Antibody variants against a GntR family regulatory protein from Pedobacter

Target, whose residues carry no prefix below: MNNLDNEIESKREPELPIYRKLALSLATDIKAGMYKIGALIPSIGESSKLHGLSIPTIAAAYDLLKKHGIIGLNVSNRYAVKSKNLERFLAEELKMTRQARSQSK

Starting antibody Fv, numbered sequentially along the heavy (H:) and light (L:) chains: VH: EVQLVESGGGLVQPGGSLRLSCAASGFTYGIYNVHWVRQSPGKGLEWVARIFPNLDLIRYADSVKGRFTISADTSKNTAYLQMNSLRAEDTAIYYCSRLDPRLGGGFAYWGQGTLVTVSS VL: DIQMTQSPILLSASVGDRVTITCRASQDIDSYLAWYQQRTNGSPRLLIYSASNLASGVPSRFSGSRSGTDFTLTISSLQPEDEADYYCQQNEEYPLTFGAGTKVEIK

Predicted starting complex, target first:
Amino acid sequence: MNNLDNEIESKREPELPIYRKLALSLATDIKAGMYKIGALIPSIGESSKLHGLSIPTIAAAYDLLKKHGIIGLNVSNRYAVKSKNLERFLAEELKMTRQARSQSK
Amino acid sequence: EVQLVESGGGLVQPGGSLRLSCAASGFTYGIYNVHWVRQSPGKGLEWVARIFPNLDLIRYADSVKGRFTISADTSKNTAYLQMNSLRAEDTAIYYCSRLDPRLGGGFAYWGQGTLVTVSS
Amino acid sequence: DIQMTQSPILLSASVGDRVTITCRASQDIDSYLAWYQQRTNGSPRLLIYSASNLASGVPSRFSGSRSGTDFTLTISSLQPEDEADYYCQQNEEYPLTFGAGTKVEIK
Repeated sequence: MNNLDNEIESKREPELPIYRKLALSLATDIKAGMYKIGALIPSIGESSKLHGLSIPTIAAAYDLLKKHGIIGLNVSNRYAVKSKNLERFLAEELKMTRQARSQSK
Repeated sequence: EVQLVESGGGLVQPGGSLRLSCAASGFTYGIYNVHWVRQSPGKGLEWVARIFPNLDLIRYADSVKGRFTISADTSKNTAYLQMNSLRAEDTAIYYCSRLDPRLGGGFAYWGQGTLVTVSS
Repeated sequence: DIQMTQSPILLSASVGDRVTITCRASQDIDSYLAWYQQRTNGSPRLLIYSASNLASGVPSRFSGSRSGTDFTLTISSLQPEDEADYYCQQNEEYPLTFGAGTKVEIK
């Protein structure tokens, strides 16, 4: 118990799930102009390699952005930017970040 | 103009410590990431560590785990590599670099490097 | 860990020659391979990403290709400014690993 717990405690855990942080980071880049409407974003596989994160984790981040209409699959079955109207998504994620920090006090 | 500048290298005895800095300027967007890559005659180019500060995502090469700590201060656009318990095989030029996700995750940006010499 | 085996270690050629450098991955890395140029006293410079895509500002005489786990960097007509060390690097998985390098000299 204690040896395993000590090993786990030595690793930093994020305040929010990593997939939400990744989705927020990508949305911020889209808003800042890194990607235009219709532009391809990195595939789930490419993002997995870039971040060293599992395929399911990347997929969850992309699904969150897709549900908000920020990205979607194009005719070539690749994820592309659909909307730069990100204010609602960004406001919601900032609210969740503040809630997580308040609860950790 | 995008720029990375390393500093903090020098001569240190085995078992000693150094702190390297990587100051970034000119980046307006992109997931900020910093990688440390070192180069020595014996081992060539060797990836050392990386951090995605906004994600709190850190990874180390096995050869430096427990001795090196990577960190970042995003308000200063600066990343750090704290190197403790230094060994002769840590002697190298240390580069900081950034991946560009639009370029297949290639290291598109490199600093000039800072020399670390670990010698008795 | 994925090992990248680069050959030749040293290549001597004349201006105008076609130069080929190879890199073999110890396991499948798909196309997650980059090539870098490093001139004397310089930092690495990205030439090719994703095995075959030319980075911005890189002359068109450089090209990359893949056959399975074998990767090739080609300089179609060697120029004096191409005298440098060349490295391949995989980014399929951590730890990210580099080839040992190829030194290209002008005769």

All structures and binding effects described here are computed predictions, not measurements.

1. L:Glu92, in CDR-L3, lies against Lys49 and forms a salt bridge with it. Would L:E92D help or hurt the interaction with the target? Help, by prediction, so this variant becomes the incumbent. Aspartate keeps the salt bridge without the packing, and H:Leu57 reaches Ile18. The shorter side chain may hold the charge pair with less loss of flexibility.

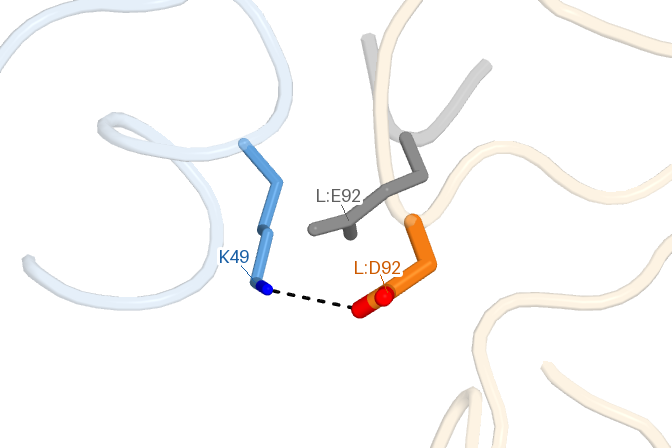
L:E92D beside Lys49, with the old side chain gray, the new one orange and the target's residues blue. Throughout, dashed lines are the polar contacts of just the one model drawn; the text goes by what most predictions agree on, which may be fewer bonds.

2. H:Tyr32 in CDR-H1 rests on Met34, and H:Phe52 in CDR-H2 on Leu50 and His51. With H:Y32F and H:F52L, is binding tightened or loosened? Loosened, the prediction suggests, and the incumbent stays. H:Phe32 has no lasting contact, and H:Leu52 reaches only His51. Lost hydrophobic contact at either position could be responsible.

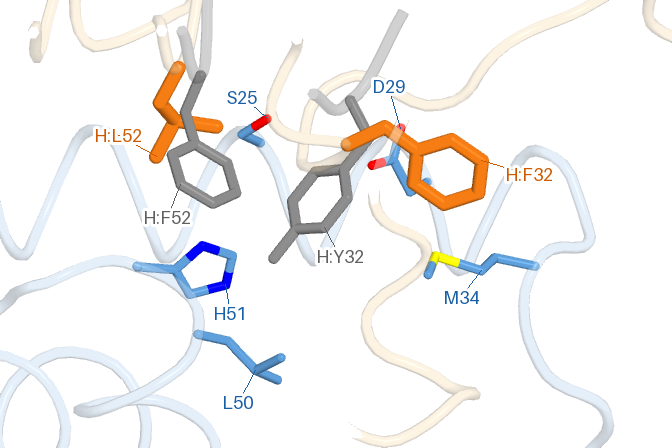
H:Y32F and H:F52L with Ser25, Asp29, Met34, Leu50 and His51.

3. H:Asn54, in CDR-H2, only grazes Lys21 and Ser25. Is predicted binding better after H:N54E, or not? It is far worse, and the replacement is dropped. Glutamate grazes the same residues without forming a salt bridge. H:Arg59 gains a hydrogen bond to the Gly52 backbone, while H:Leu57 loses Ile18. These contacts do not explain so large a drop.

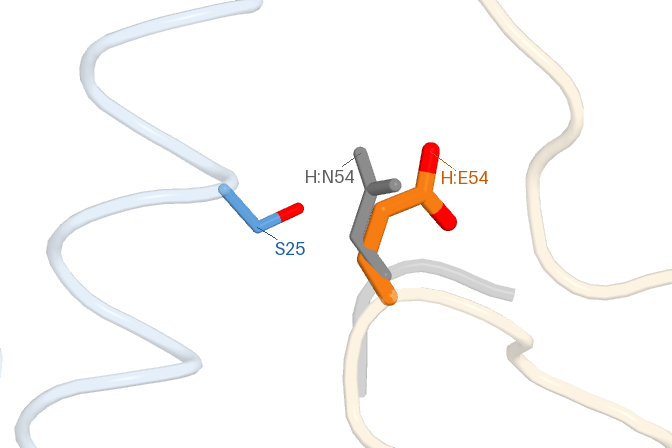
H:N54E beside Ser25.

4. H:Asp56, in CDR-H2, forms a salt bridge with Lys21 but sits near the like-charged Glu15. H:Arg102, in CDR-H3, lies along Met34 and Tyr35 and hydrogen-bonds to the Met34 backbone. Would H:D56E with H:R102Y help or hurt? Hurt badly, by prediction, so neither is kept. The antibody can no longer be placed reliably, leaving the cause open. Losing arginine's long reach to the backbone is one possibility.

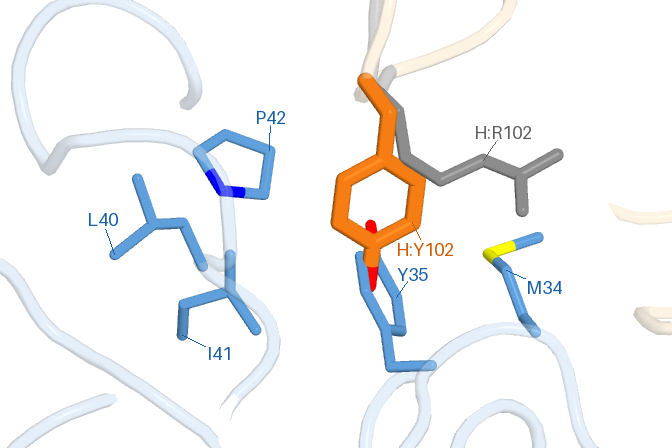
H:R102Y laid onto the earlier design's pose, near Met34, Tyr35 and Pro42.

5. In CDR-H1, H:Thr28 brushes Ala32 and H:Tyr32 rests on Met34. With H:T28I and H:Y32K, is binding tightened or loosened? Tightened, in the model, making this the incumbent. H:Ile28 still only brushes Ala32, but H:Lys32 forms a salt bridge with Asp29, and L:Tyr94 settles against Gly52. The new charge pair is the likeliest reason, though this variant does not isolate it.

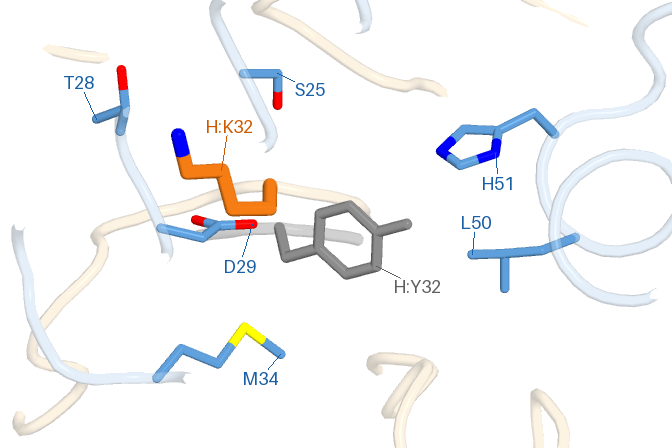
H:Y32K with Ser25, Thr28, Asp29 and Met34.

6. H:Leu57, in CDR-H2, nestles against Glu7, Ile18 and Leu53. Is binding better after H:L57Q, or not? It is predicted to be worse, so leucine stays. Glutamine keeps Ile18 and Leu53 but loses Glu7, and H:Arg59 bonds to the Gly52 backbone. A polar amide probably suits those aliphatic neighbours less well.

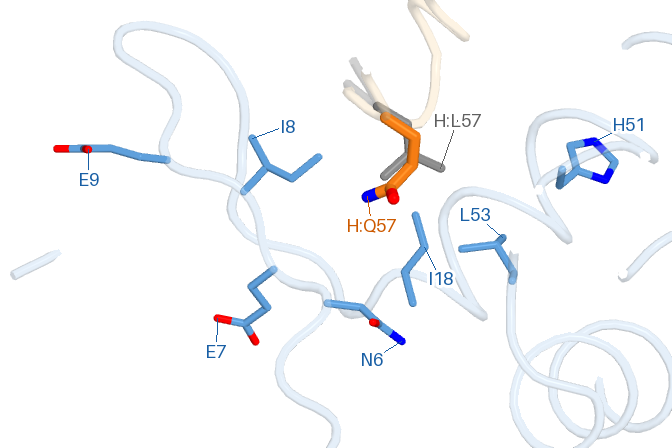
H:L57Q with Glu7, Ile18, His51 and Leu53.

7. H:Tyr29 in CDR-H1 leans on Met34, and L:Tyr32 in CDR-L1 on Glu46 and Lys49. Would H:Y29H with L:Y32F help or hurt? Hurt, the calculation says, and the incumbent stands. H:His29 touches Ala32 as well as Met34, and L:Phe32 keeps the tyrosine's partners. No lost contact explains the result, although the missing hydroxyl might matter beside charged residues.

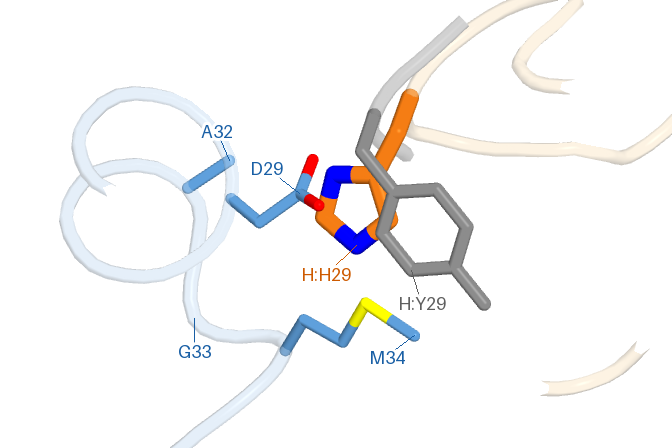
H:Y29H with Asp29, Ala32, Gly33 and Met34.

8. H:Lys32 pairs with Asp29. H:Asp56, still near Glu15, pairs with Lys21 and lies against Ser10, to which it hydrogen-bonds backbone to backbone. With H:K32H and H:D56W, is predicted binding tightened or loosened? Loosened, so both are discarded. Histidine only skims Asp29 and Met34, and tryptophan leans on Lys21 without the Ser10 bond. H:Tyr29 gains Ala32, while L:Tyr94 loses Gly52. The new rings apparently fail to repay the lost polar interactions.

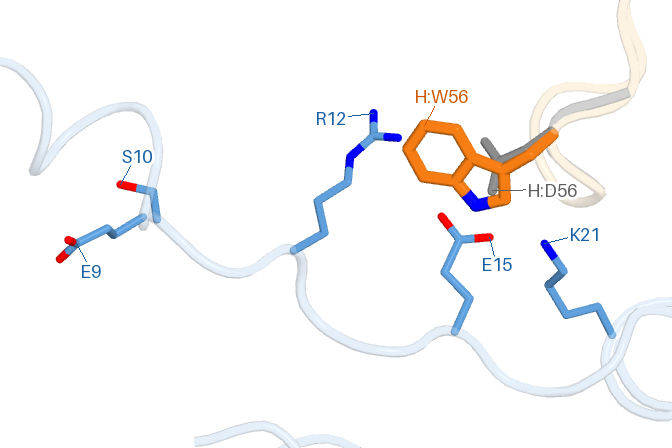
H:D56W with Ser10, Arg12, Glu15 and Lys21.

9. H:Leu55, in CDR-H2, sits against Ile18, Lys21 and Leu22, with its backbone hydrogen-bonded to Lys21. Its neighbour H:Asp56 engages Ser10 and Lys21. Is binding better after H:L55H and H:D56Y, or not? It is computed to be far worse, and the incumbent remains. No dependable binding pose emerges. Rings may crowd this loop, or histidine may be too polar for leucine's site.

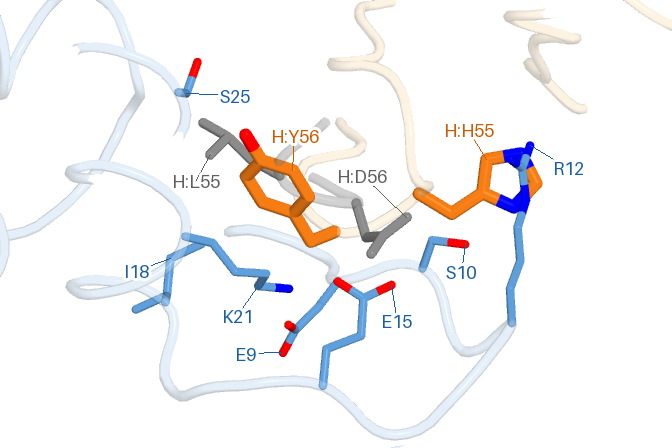
H:L55H and H:D56Y laid onto the earlier design's pose, near Ser10, Glu15, Ile18 and Lys21.

10. H:Tyr29 touches Met34, while H:Asp56 engages Ser10 and Lys21 close to Glu15. Would H:Y29N with H:D56G help or hurt? Help, by prediction, and this becomes the incumbent. Asparagine keeps Met34, contacts Asp29 and hydrogen-bonds to it, and H:Lys32 adds bonds to the side chain and backbone of Ser25. Glycine keeps the Ser10 backbone bond, shedding the Lys21 salt bridge along with the Glu15 repulsion. Either the richer polar network or the relieved repulsion could account for the gain.

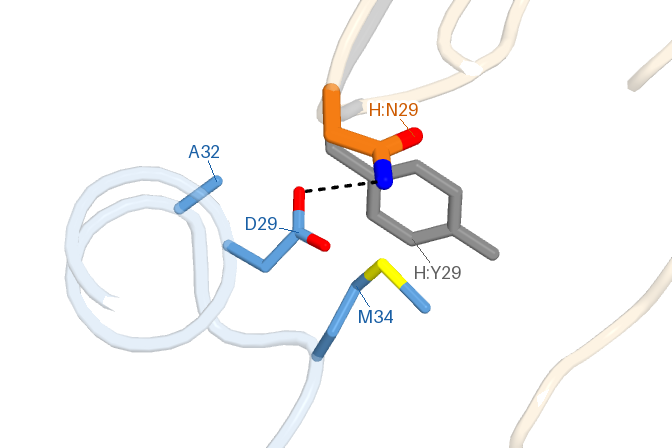
H:Y29N with Asp29, Ala32 and Met34.

11. H:Asp100, in CDR-H3, grazes Met34, and L:Asp92 holds Lys49 through a salt bridge and a backbone hydrogen bond. With H:D100F and L:D92R, is binding tightened or loosened? Greatly loosened, in the model, so neither is kept. Phenylalanine finds no steady partner, and arginine presses a positive charge against Lys49, a plausible source of harm. H:Pro101 gains Leu50, but H:Asn29 loses its packing with Asp29 and H:Lys32 its bond to the Ser25 backbone.

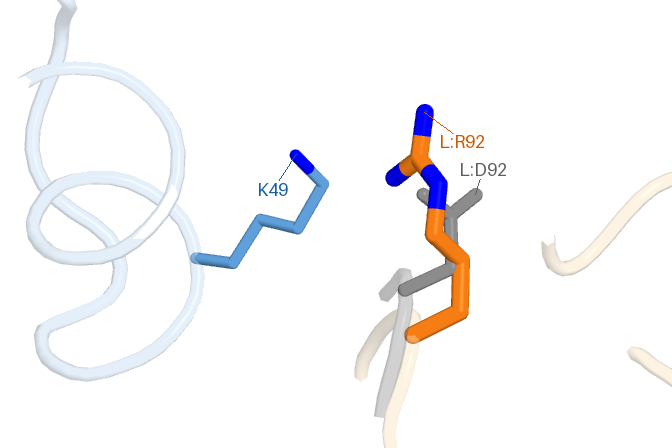
L:D92R beside Lys49.

12. H:Lys32 hydrogen-bonds to Ser25 and pairs with Asp29. Is binding better after H:K32L, or not? The prediction is worse, so lysine stays. Leucine merely brushes those residues, and H:Asn29 loses its packing with Asp29. As the only replacement here, it suggests that lysine's charged tip matters more than its hydrocarbon stem.

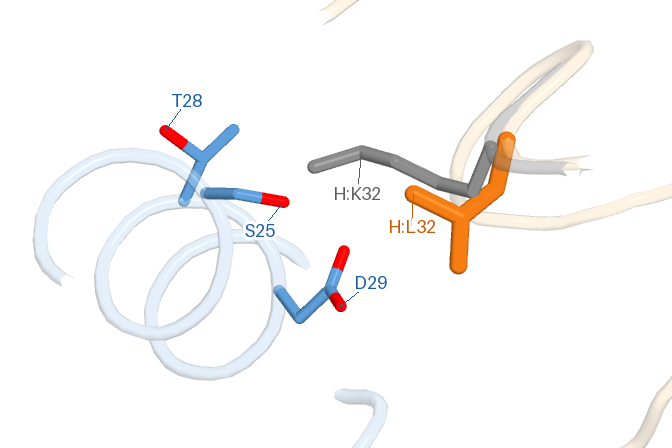
H:K32L with Ser25, Thr28 and Asp29.

13. H:Pro101, in CDR-H3, lightly contacts Met34, Tyr35, Pro42 and Leu50. L:Tyr94, in CDR-L3, hydrogen-bonds to the Leu50 backbone and covers Gly52. Would H:P101W with L:Y94M help or hurt? Hurt, as modelled, and the incumbent holds. Tryptophan bonds to Tyr35 and spreads over it, Leu40, Ile41 and Pro42, but methionine makes no lasting contact. H:Arg50 also loses its bond to the His51 backbone, and L:Tyr32 leaves Glu46. The losses seem to outweigh the added surface.

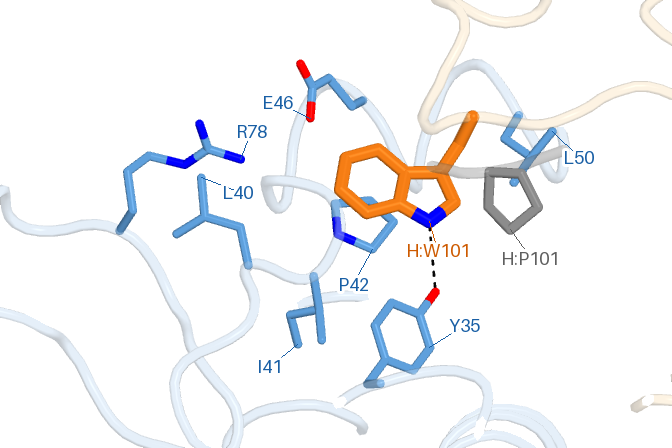
H:P101W with Tyr35, Leu40, Ile41, Pro42 and Leu50.

14. H:Lys32 engages Ser25 and Asp29, and H:Gly56 bonds to the Ser10 backbone. With H:K32R and H:G56D, is predicted binding tightened or loosened? Seemingly neither, so the incumbent is retained. Arginine keeps the Asp29 salt bridge but not the Ser25 bonds. Aspartate restores the Ser10 packing, the Lys21 salt bridge and the Glu15 repulsion. The effects may cancel, or each may be small.

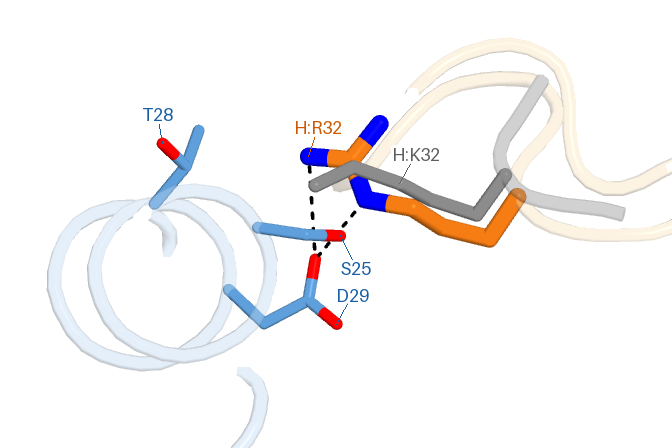
H:K32R with Ser25, Thr28 and Asp29.

15. H:Phe52 lies against Leu50 and His51, while H:Pro101 skims Met34, Tyr35, Pro42 and Leu50. Is binding better after H:F52Y and H:P101V, or not? It is predicted to be much worse, and both are dropped. Tyrosine keeps His51 but trades packing against Leu50 for a bond to its backbone. Valine sits against Pro42 and Leu50, while H:Leu99 loses Leu50. Disturbed packing there, or a CDR-H3 made floppier without proline, could be the cause.

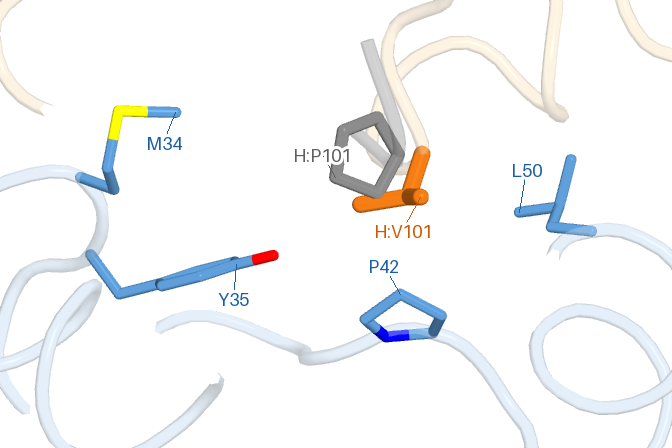
H:P101V with Met34, Tyr35, Pro42 and Leu50.

16. H:Leu55 rests on Lys21 and Leu22, and L:Asp92 holds Lys49. Would H:L55R with L:D92S help or hurt? Hurt severely, by prediction, leaving the incumbent in place. The complex has no trustworthy pose from which to read contacts. Arginine would bring positive charge near Lys21, and serine cannot form a salt bridge, so either may contribute.

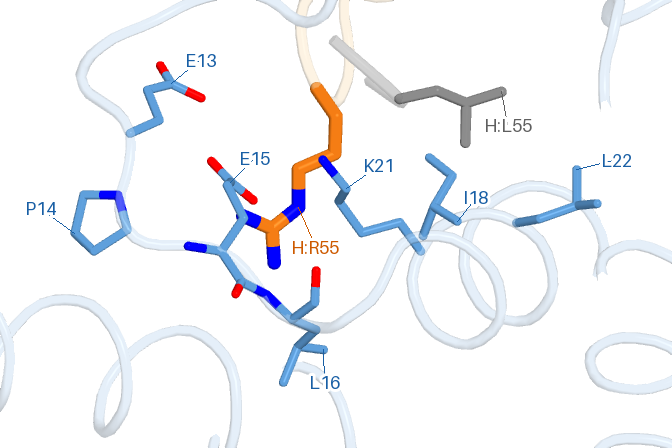
H:L55R laid onto the earlier design's pose, near Glu15, Ile18, Lys21 and Leu22.

17. H:Ile28 now lies against Gly33 and Met34, and H:Asn29 touches Met34 and bonds to Asp29. With H:I28P and H:N29Y, is binding tightened or loosened? Loosened, the model suggests, so neither is adopted. Proline makes no steady contact. Tyrosine covers Ala32, Gly33 and Met34 but gives up Asp29, and H:Lys32 loses its Ser25 backbone bond. The weakened polar network may be responsible, as may proline's constraint on the loop.

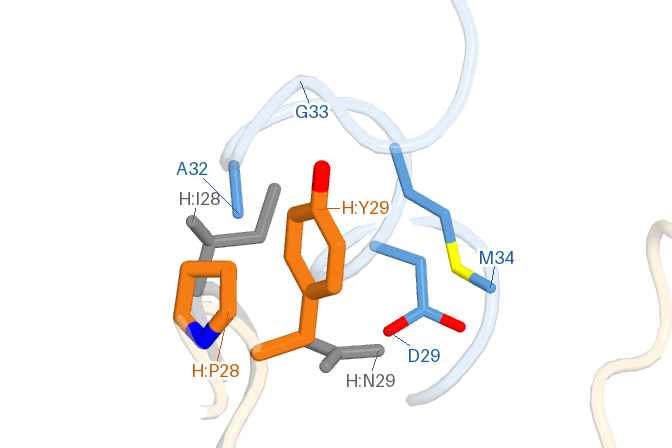
H:I28P and H:N29Y with Asp29, Ala32, Gly33 and Met34.

18. H:Arg50, in CDR-H2, pairs with Glu7 and bonds to the His51 backbone. L:Asp92 has its salt bridge and backbone bond with Lys49. Is predicted binding better after H:R50T and L:D92H, or not? Better, yes, and this becomes the incumbent. Threonine has no steady contact, but H:Arg59 bonds to the backbones of His51 and Gly52. H:Leu57 exchanges Ile18 for His51, and H:Asn29 loses its packing with Asp29. Histidine lies against Lys49 and hydrogen-bonds to it. The smaller threonine may let H:Arg59 move in, though neither replacement can be credited alone.

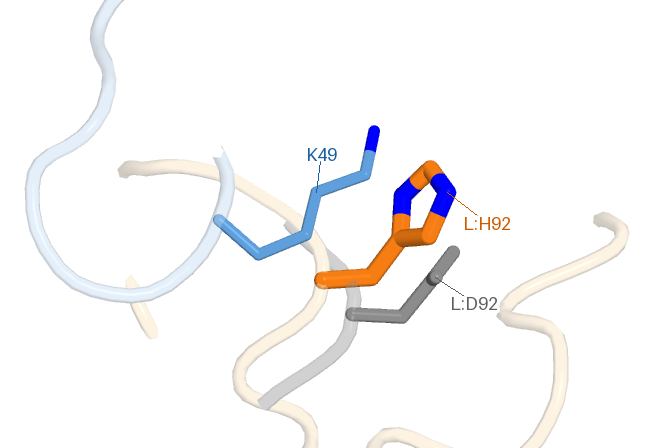
L:D92H beside Lys49.

Variant 18 is the best overall, with a confidently modelled interface and predicted binding far better than at the start. It carries H:T28I, H:Y29N, H:Y32K, H:R50T, H:D56G and L:E92H.

Final sequence: VH: EVQLVESGGGLVQPGGSLRLSCAASGFINGIKNVHWVRQSPGKGLEWVATIFPNLGLIRYADSVKGRFTISADTSKNTAYLQMNSLRAEDTAIYYCSRLDPRLGGGFAYWGQGTLVTVSS VL: DIQMTQSPILLSASVGDRVTITCRASQDIDSYLAWYQQRTNGSPRLLIYSASNLASGVPSRFSGSRSGTDFTLTISSLQPEDEADYYCQQNHEYPLTFGAGTKVEIK

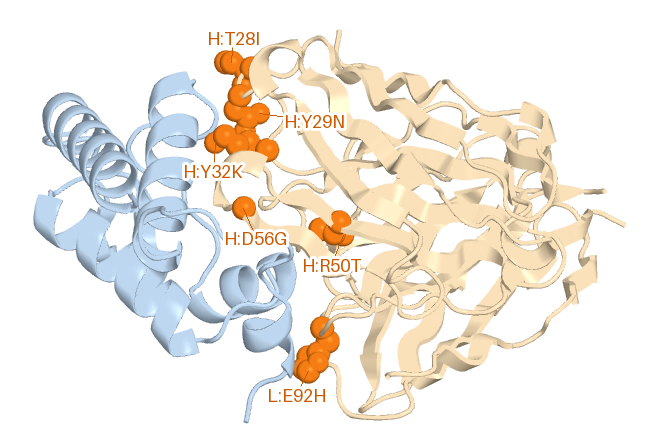
The final complex, with the target pale blue, the antibody pale orange and side chains that differ from the start as orange spheres.

For the target's Ser25, Thr28 and Asp29, the predictions favor polar partners: a positive side chain at H:32, where lysine reaches all of them, and asparagine at H:29. For Leu22, Leu50, His51 and Leu53, they favor keeping the hydrophobic H:Phe52, H:Leu55, H:Leu57 and H:Leu99. Exposed backbone from Leu50 to Gly52 takes hydrogen bonds from L:Tyr94 and H:Arg59, while H:Pro101 and H:Arg102 cover the Met34 region. Lys49, flanked by L:Tyr32, suits aspartate or histidine at L:92, so a salt bridge there appears optional. Glycine or aspartate serves at H:56, and the framework residue H:Lys65 pairs with Glu7 in the final model.

The predictions argue most directly against leucine at H:32, glutamate at H:54 and glutamine at H:57. Less certainly, because these came in paired replacements, they disfavor arginine facing Lys49 or Lys21, larger side chains at H:56, and giving up H:Phe52, H:Leu55, H:Pro101, H:Arg102 or L:Tyr94.